Client: The target is an XRE family transcriptional regulator, with this sequence: MKKIPLSKYLEEHGTQAALAAALGVNQSAISQMVRAGRSIEITLYDDGSIEANEIRPIPARPKRTAA

The starting binder is an antibody Fv: VH: EVQLVESGGGLVQPGGSLRLSCAASGFTLSDYFMNWVRQAPGKGLEWVGEIKPKVLGGTTHYAESVKGRFTISRDDSKNSLYLQMNSLKTEDTAVYYCARDNSTPTESGSFGVIMDPWGQGTTVTVSS VL: DIVMTQTPLSLSVTPGQPASISCKSSQSLLNFFGENDLNWVLQKPGQSPQRLIYEASNRFSGVPDRFSGSGSGTDFTLKISRVEAEDVGVYYCMQLLEHVTFGQGTKLEIK

In silico complex, binder last:
């Protein structure tokens, strides 16, 4: 089992299309994750299966640097 | 401070070429969807094209009105976005903005996709 | 492309009166996460667009509470409860479900 960020997965392990197929979602969902800068963690299991989870801080409202 | 500054606008004759620059500061430009948006005098906002972040292959998409004539590129070492405009027409006369796709949290802890920042624009005039 | 249609294209409003602007999209703007990828921006004369509303109903920091957004899916509304002189300009809805597209704009003037 291996856990990596979405950005690292897309750089080193697979494409947007391949990830979408593996997760059973359309490619627009992957694009939205990237466009929104979501904190997505990809779990690569030894049997070849893939899981994706959004990591959210506690408290539920994340802090952002003022622009 | 997060900022975008366009430059390179000017007067050019029909059929000519012009290259616009957009310098980014305060963020890594290749991490984001970046856009060129234009506004003809007295008209509304029109999307010109986008370049995807590096993690999505850095590919580009264009409005039909500019396909084959305009090219978006990025120079990561200079943290700059470019719009190469060829075969310019009078209808390309506009203020050109660069803008970043971003996100911000909502009160419920979700996220909203936003366009931030916008540059101040650079003016291109295509006239005989 | 996702087509965004605004109505009306022009408004002339007495100061202190309400204003309402409709924006309709050619397809649902709900993303995979159930969020509406719709923004409202204001372009004051001679300026670049400035942010007002995101995710259909959330005000950006510094935006007065007389501005409110509502709607979901394909039908969205921007309301100004009491129009002030500083509110003049052109209002655009824009979608970010895909590459950005804009409504035609609604010019707000004081009469």
């Amino acid at each position: 089992m291996k856990k990596i960020p979405l950005s690292k997965y897309l750089e080193e392990h697979g494409t947007q299309a391949a990830l979408a197929a593996a997760l059973g979602v359309n490619q627009s969902a992957i694009s939205q994750m990237v466009r929104a800068g979501r904190s997505i963690e990809i779990t690569l299991y030894d049997d070849g299966s893939i899981e994706a989870n959004e990591i959210r801080p506690i408290p539920a409202r994340p802090k952002r640097t003022a622009a | 401070e997060v900022q975008l500054v366009e430059s390179g606008g000017g007067l050019v004759q029909p059929g000519g070429s012009l290259r616009l620059s957009c310098a980014a500061s305060g963020f890594t430009l290749s991490d984001y969807f970046m856009n060129w948006v234009r506004q003809a005098p007295g008209k509304g906002l029109e999307w010109v094209g986008e370049i995807k972040p590096k993690v999505l292959g850095g590919t580009t998409h264009y409005a039909e009105s500019v396909k084959g004539r305009f090219t978006i590129s990025r120079d990561d070492s200079k943290n700059s976005l470019y719009l190469q405009m060829n075969s310019l027409k009078t209808e390309d006369t506009a203020v050109y903005y660069c803008a970043r796709d971003n996100s911000t949290p909502t009160e419920s802890g979700s996220f909203g996709v936003i366009m931030d920042p916008w540059g101040q624009g650079t003016t291109v005039t295509v006239s005989s | 492309d996702i087509v965004m249609t605004q109505t009306p294209l022009s408004l002339s409003v007495t100061p202190g009166q309400p204003a309402s602007i409709s924006c309709k999209s050619s397809q649902s703007l709900l993303n995979f996460f159930g969020e509406n990828d719709l923004n409202w921006v204001l372009q004051k004369p001679g300026q670049s667009p400035q942010r007002l509303i995101y995710e259909a109903s959330n005000r950006f920091s510094g935006v007065p509470d007389r501005f409110s957004g509502s709607g979901s899916g394909t039908d969205f509304t921007l309301k100004i409860s009491r129009v002030e002189a500083e509110d003049v300009g052109v209002y655009y809805c824009m979608q970010l479900l895909e590459h950005v597209t804009f409504g035609q704009g609604t010019k707000l003037e004081i009469k």

Where does it sit?

Consultant: On a mostly helical surface, around target Q32 to A36 and the neighbouring loop residue R38. All structures and binding outcomes here are computed predictions, with no laboratory measurement behind them. Binder residues are marked VH or VL and numbered sequentially along each chain.

Client: The first candidate has VH D to K at position 101 and VH S to L at position 110. The aspartate forms a salt bridge with target R35; the serine grazes target R56. Is this affinity-enhancing, affinity-reducing or neutral?

Consultant: Strongly affinity-reducing, by prediction. No reliable pose emerges, plausibly because lysine puts a positive charge beside the arginine. The starting design remains the parent, the best so far on which each candidate builds.

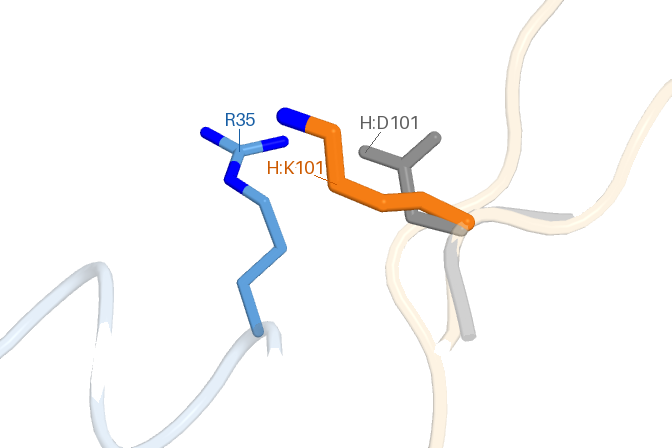
VH D to K at position 101, overlaid on the parent's pose near target R35, with the old side chain gray, the new orange and target residues blue. These views use one predicted model apiece and draw its polar contacts as dashes; the description keeps to bonds found in a majority of the models.

Client: Next come VH G to E at position 57 and VH E to P at position 107. Neither original residue keeps contact with the target. Where does this candidate stand?

Consultant: Ahead in predicted binding, so it becomes the parent. The new residues make no lasting contact either, leaving the gain unexplained. Proline might stiffen CDR-H3, but neither change can take sole credit.

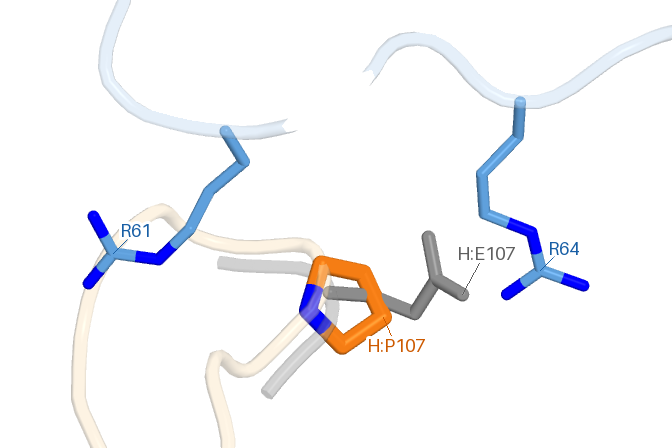
VH E to P at position 107, with target R61 and R64.

Client: Take VL N to I at position 31 and VL F to K at position 32. The asparagine brushes target Q32 and R38. The phenylalanine lies against target V25, A29 and M33, with a backbone hydrogen bond to Q32. What happens to predicted affinity?

Consultant: It falls sharply, and the binder cannot be placed with confidence. Lysine probably suits that nonpolar patch poorly, though the isoleucine may contribute.

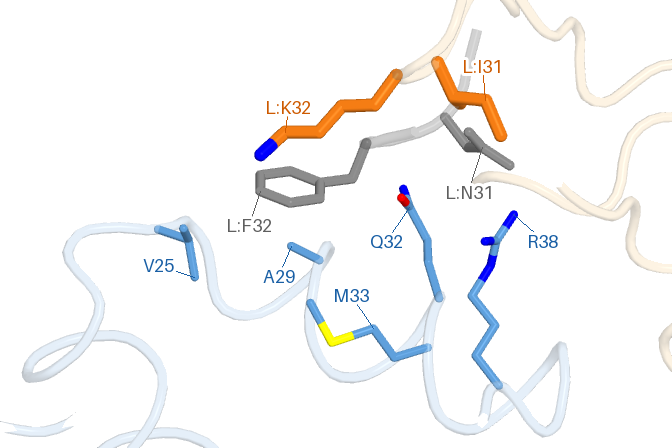
VL N to I at position 31 and F to K at position 32, overlaid on the parent's pose near target V25, A29, Q32 and M33.

Client: Consider VH E to L at position 50 and VH P to Y at position 105. The glutamate salt-bridges target R35; the proline has no regular partner. These would impair recognition: true?

Consultant: Not true; predicted recognition stays about level, and the parent is kept. The bridge disappears, while the tyrosine meets target P57 and A60 through K63. VL L96 and H99 gain backbone hydrogen bonds to target R35, and VH F111 settles against target R38. These additions may offset the loss.

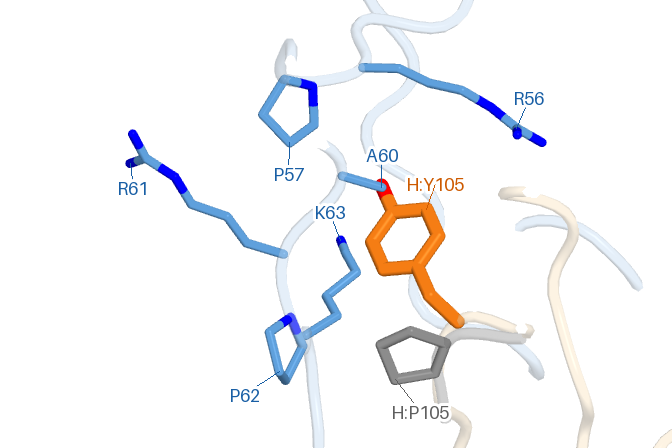
VH P to Y at position 105, with target P57 and A60 through K63.

Client: Do VH D to E at position 101 and VL F to D at position 33 improve or worsen binding? The aspartate pairs with target R35, and the ring rests on target M33 and R38.

Consultant: They are predicted to worsen it greatly, with no dependable pose. Glutamate keeps the charge but may be too long, while aspartate likely cannot replace the ring's broad surface.

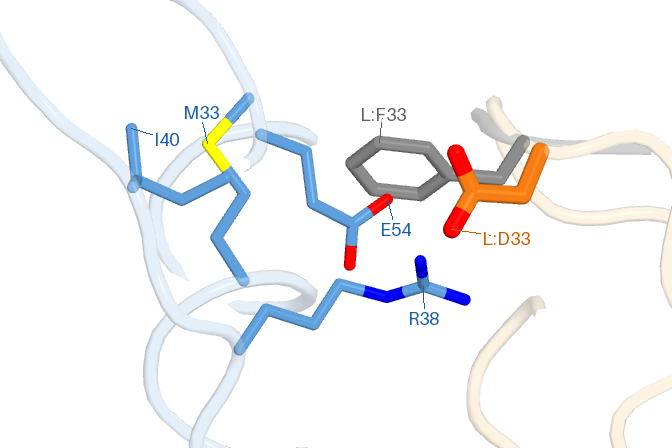
VL F to D at position 33, overlaid on the parent's pose near target M33 and R38.

Client: What about VH F to S at position 33 and VH T to D at position 106? The ring covers target V34 and R35; the threonine just reaches target R61. Gain or loss?

Consultant: Seemingly a loss, as modelled. The serine contacts target R35 and shares a backbone hydrogen bond with it, but the binder shifts. Despite new contacts from VH Y32 and P53, it loses the VH E50 salt bridge and the VH S103 hydrogen bond to target A36. The ring may help hold the binder in register.

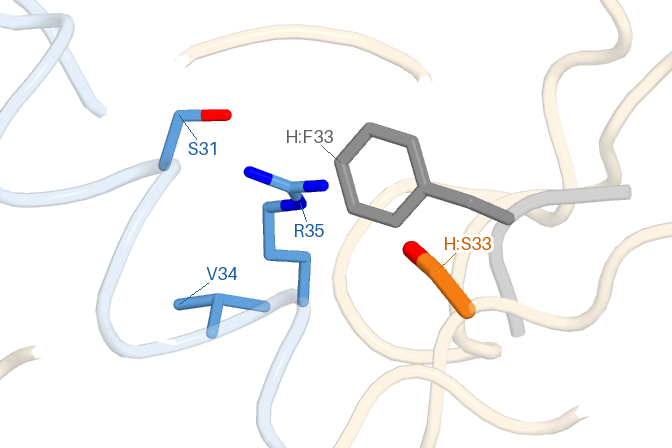
VH F to S at position 33, with target S31, V34 and R35.

Client: Categorise VH D to I at position 101 with VL H to N at position 99. The aspartate bridges to target R35, which the histidine only skims.

Consultant: Affinity-reducing in the prediction. The pose moves and the isoleucine hardly reaches target R35. VL N99 and L96 gain backbone hydrogen bonds to that arginine, apparently too little to replace a charge pair.

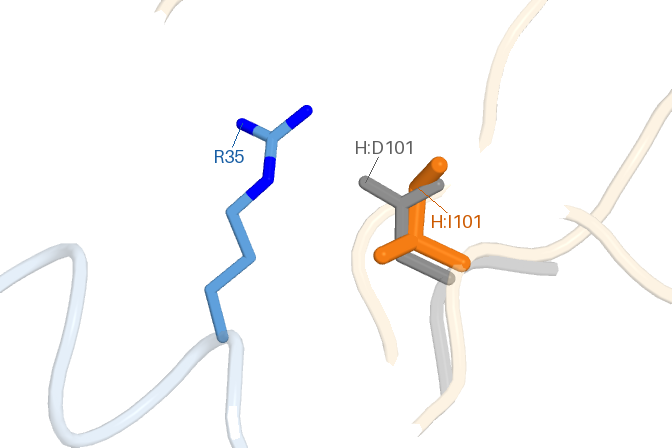
VH D to I at position 101, with target R35.

Client: Now VH L to Y at position 56 and VL F to Y at position 32. The leucine touches target Q16 and V34; the phenylalanine covers target V25, A29 and M33. How does this compare with the parent?

Consultant: Far behind in predicted binding, without a trustworthy pose. One or both sites may lack room for a larger, more polar side chain.

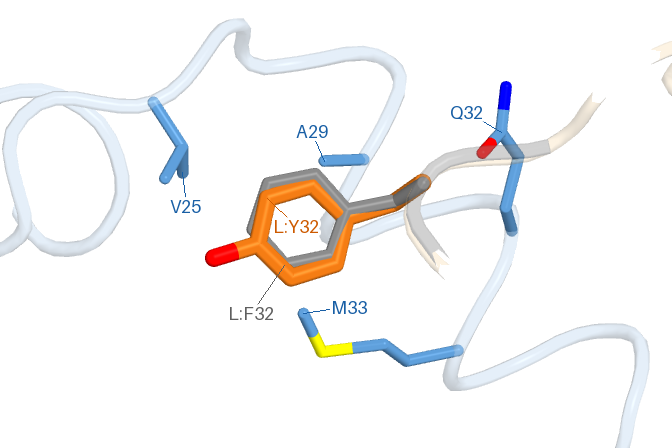
VL F to Y at position 32, with target V25, A29, Q32 and M33.

Client: Describe the effect of VH F to Y at position 33 with VH P to Q at position 107. The ring sits on target V34 and R35; the proline makes no lasting contact.

Consultant: Predicted affinity falls. Tyrosine keeps the ring's partners, but VH V55 loses target L10. The added hydroxyl or a looser CDR-H3 could be responsible.

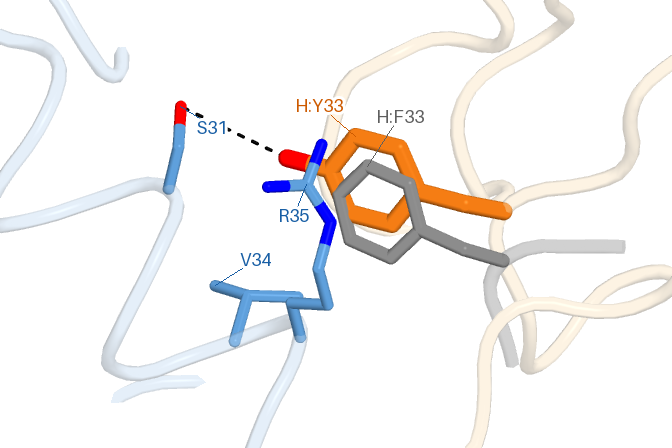
VH F to Y at position 33, with target S31, V34 and R35.

Client: Take VL L to T at position 97 and VL E to Y at position 98. Both originals graze target R35, and the leucine also brushes target Q32. Is it true that recognition would suffer?

Consultant: True, modelled recognition is impaired. The threonine gains a backbone hydrogen bond to target Q32 and the tyrosine one to target R35, so the contacts do not explain the decline.

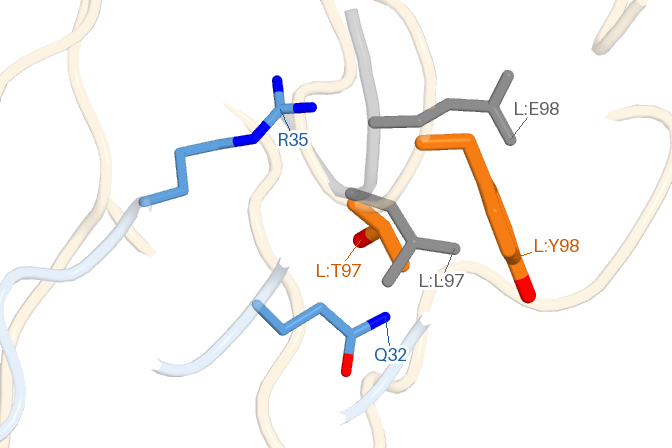
VL L to T at position 97 and E to Y at position 98, with target Q32 and R35.

Client: Is binding better or worse with VH F to K at position 33 and VL L to D at position 97? The ring presses on target V34 and R35; the leucine skims target Q32 and R35.

Consultant: Predicted binding is much worse, and no convincing pose remains. Lysine probably sacrifices the aromatic packing and repels target R35, though the aspartate may also matter.

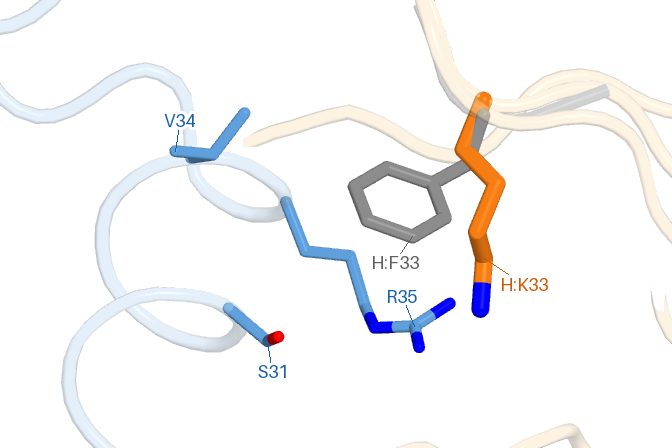
VH F to K at position 33, overlaid on the parent's pose near target V34 and R35.

Client: Are VH P to W at position 105 and VH G to D at position 109 a gain or a loss? The proline has no steady partner; the glycine lightly touches target R56 and R61.

Consultant: Seemingly a loss in computed binding. The tryptophan lies against both arginines, the aspartate salt-bridges target R56, and VH F111 meets target R38. However, VH V55 loses target L10. New contacts in CDR-H3 may come at the expense of fit elsewhere.

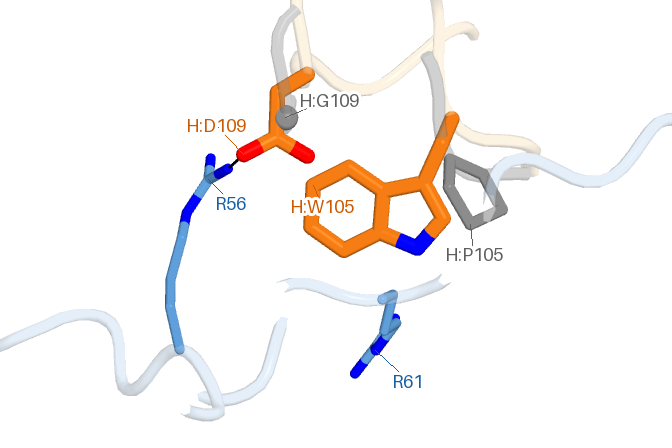
VH P to W at position 105 and G to D at position 109, with target R56 and R61.

Client: How would you classify VH V to I at position 55 with VH F to Y at position 111? The valine rests against target S7, L10 and E11; the phenylalanine grazes target R38 and R61.

Consultant: Affinity-enhancing, by prediction, and this becomes the parent. Isoleucine keeps the valine's partners and adds target V34, while tyrosine only brushes target A36 and R38. The extra carbon plausibly fills a nonpolar gap, but this pair does not separate the two effects.

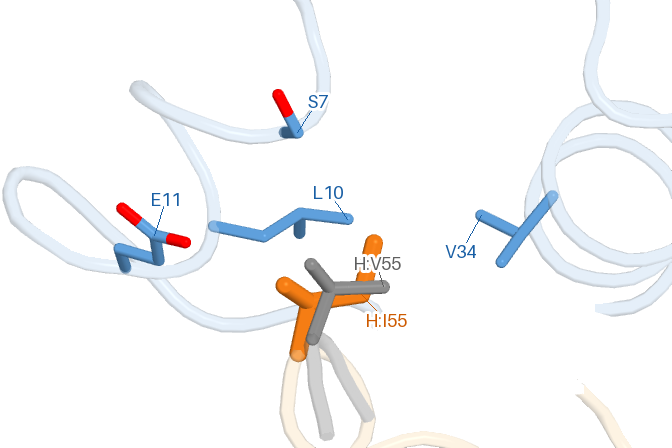
VH V to I at position 55, with target S7, L10, E11 and V34.

Client: Those same residues, with the contacts just described, now change again: VH I to D at position 55 and VH Y to F at position 111. Where does that stand?

Consultant: Far behind the parent in predicted binding, with no reliable pose. The previous parent accommodates VH F111, which points to the aspartate. A charge probably fits badly beside target L10 and V34, and target E11 may repel it.

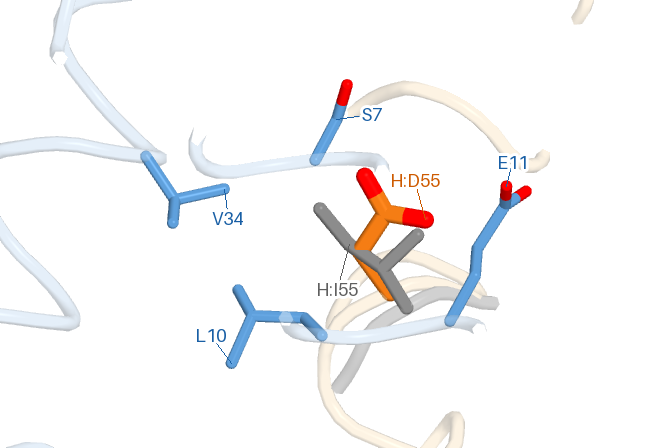
VH I to D at position 55, with target S7, L10, E11 and V34.

Client: How does predicted affinity respond to VH N to K at position 102 and VL L to V at position 97? Both originals lightly touch target R35, the leucine also target Q32.

Consultant: It drops steeply, leaving the pose uncertain. Lysine near target R35 may be repelled, although every candidate replacing VL L97 also loses ground.

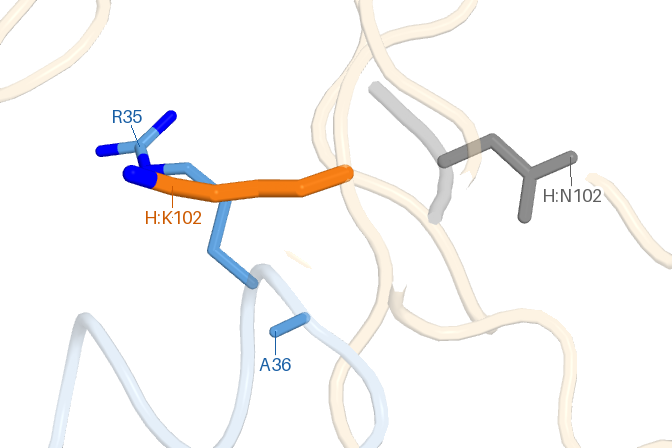
VH N to K at position 102, overlaid on the parent's pose near target R35 and A36.

Client: Consider VH D to Q at position 101 and VL R to W at position 59. The aspartate pairs with target R35; the VL arginine has no consistent contact. Recognition would be impaired: true or false?

Consultant: True, and severely so in the prediction. Glutamine hydrogen-bonds to target R35, but the salt bridge goes, the pose shifts and VH S110 loses its hydrogen bond to target R38. A neutral amide seems a poor substitute, though the tryptophan's share is unknown.

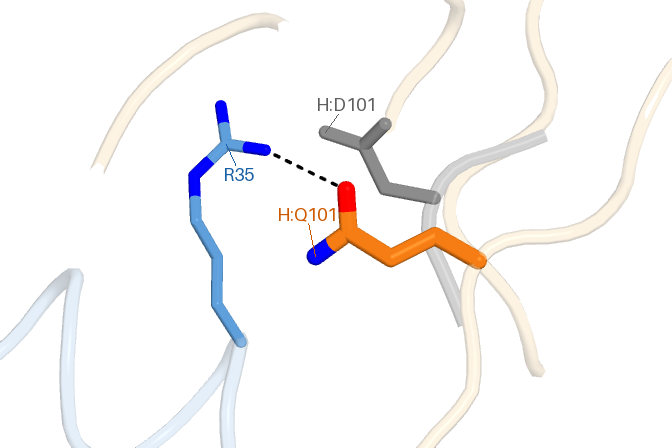
VH D to Q at position 101, with target R35.

Client: Do VL F to R at position 33 and VL E to D at position 35 help or harm binding? The ring contacts target M33 and R38, and the glutamate salt-bridges that same R38.

Consultant: They are expected to harm it badly, with no credible pose. The new arginine likely repels target R38, and the shorter acid may not reach it.

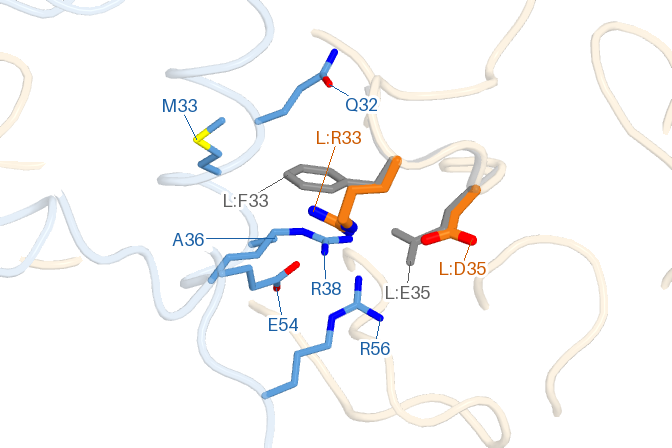
VL F to R at position 33 and E to D at position 35, overlaid on the parent's pose near target M33 and R38.

Client: Which design is best overall?

Consultant: The one carrying four VH changes: G to E at position 57, E to P at position 107, V to I at position 55 and F to Y at position 111. Its predicted binding is far better than the starting design's, with moderate confidence in the interface. Its sequence is: VH: EVQLVESGGGLVQPGGSLRLSCAASGFTLSDYFMNWVRQAPGKGLEWVGEIKPKILEGTTHYAESVKGRFTISRDDSKNSLYLQMNSLKTEDTAVYYCARDNSTPTPSGSYGVIMDPWGQGTTVTVSS VL: DIVMTQTPLSLSVTPGQPASISCKSSQSLLNFFGENDLNWVLQKPGQSPQRLIYEASNRFSGVPDRFSGSGSGTDFTLKISRVEAEDVGVYYCMQLLEHVTFGQGTKLEIK

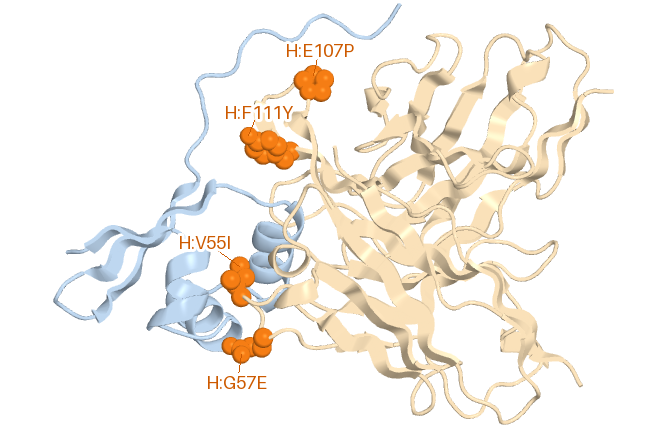
The final complex, with the target pale blue, the binder pale orange and side chains that differ from the start as orange spheres.

Client: What does this target want from a binder?

Consultant: The predictions favor acids facing its arginines: VH D101 at target R35 and VL E35 at target R38. VH E50 also pairs with R35, but looks replaceable when other contacts compensate. Around these, they favor nonpolar packing: VH F33 on target V34 and R35, VL F32 on target V25, A29 and M33, and VL F33 on target M33 and R38. Aliphatic VH I55 and L56 suit the surface around target L10 and V34.

Because the changes come in pairs, most single-position lessons are inferences. Still, the predictions argue against positive charges near target R35 or R38, an acid at VH position 55, and replacing VH D101, VL L97 or those phenylalanines, even with close relatives. They favor refining the existing fit over simply adding contacts at its edge.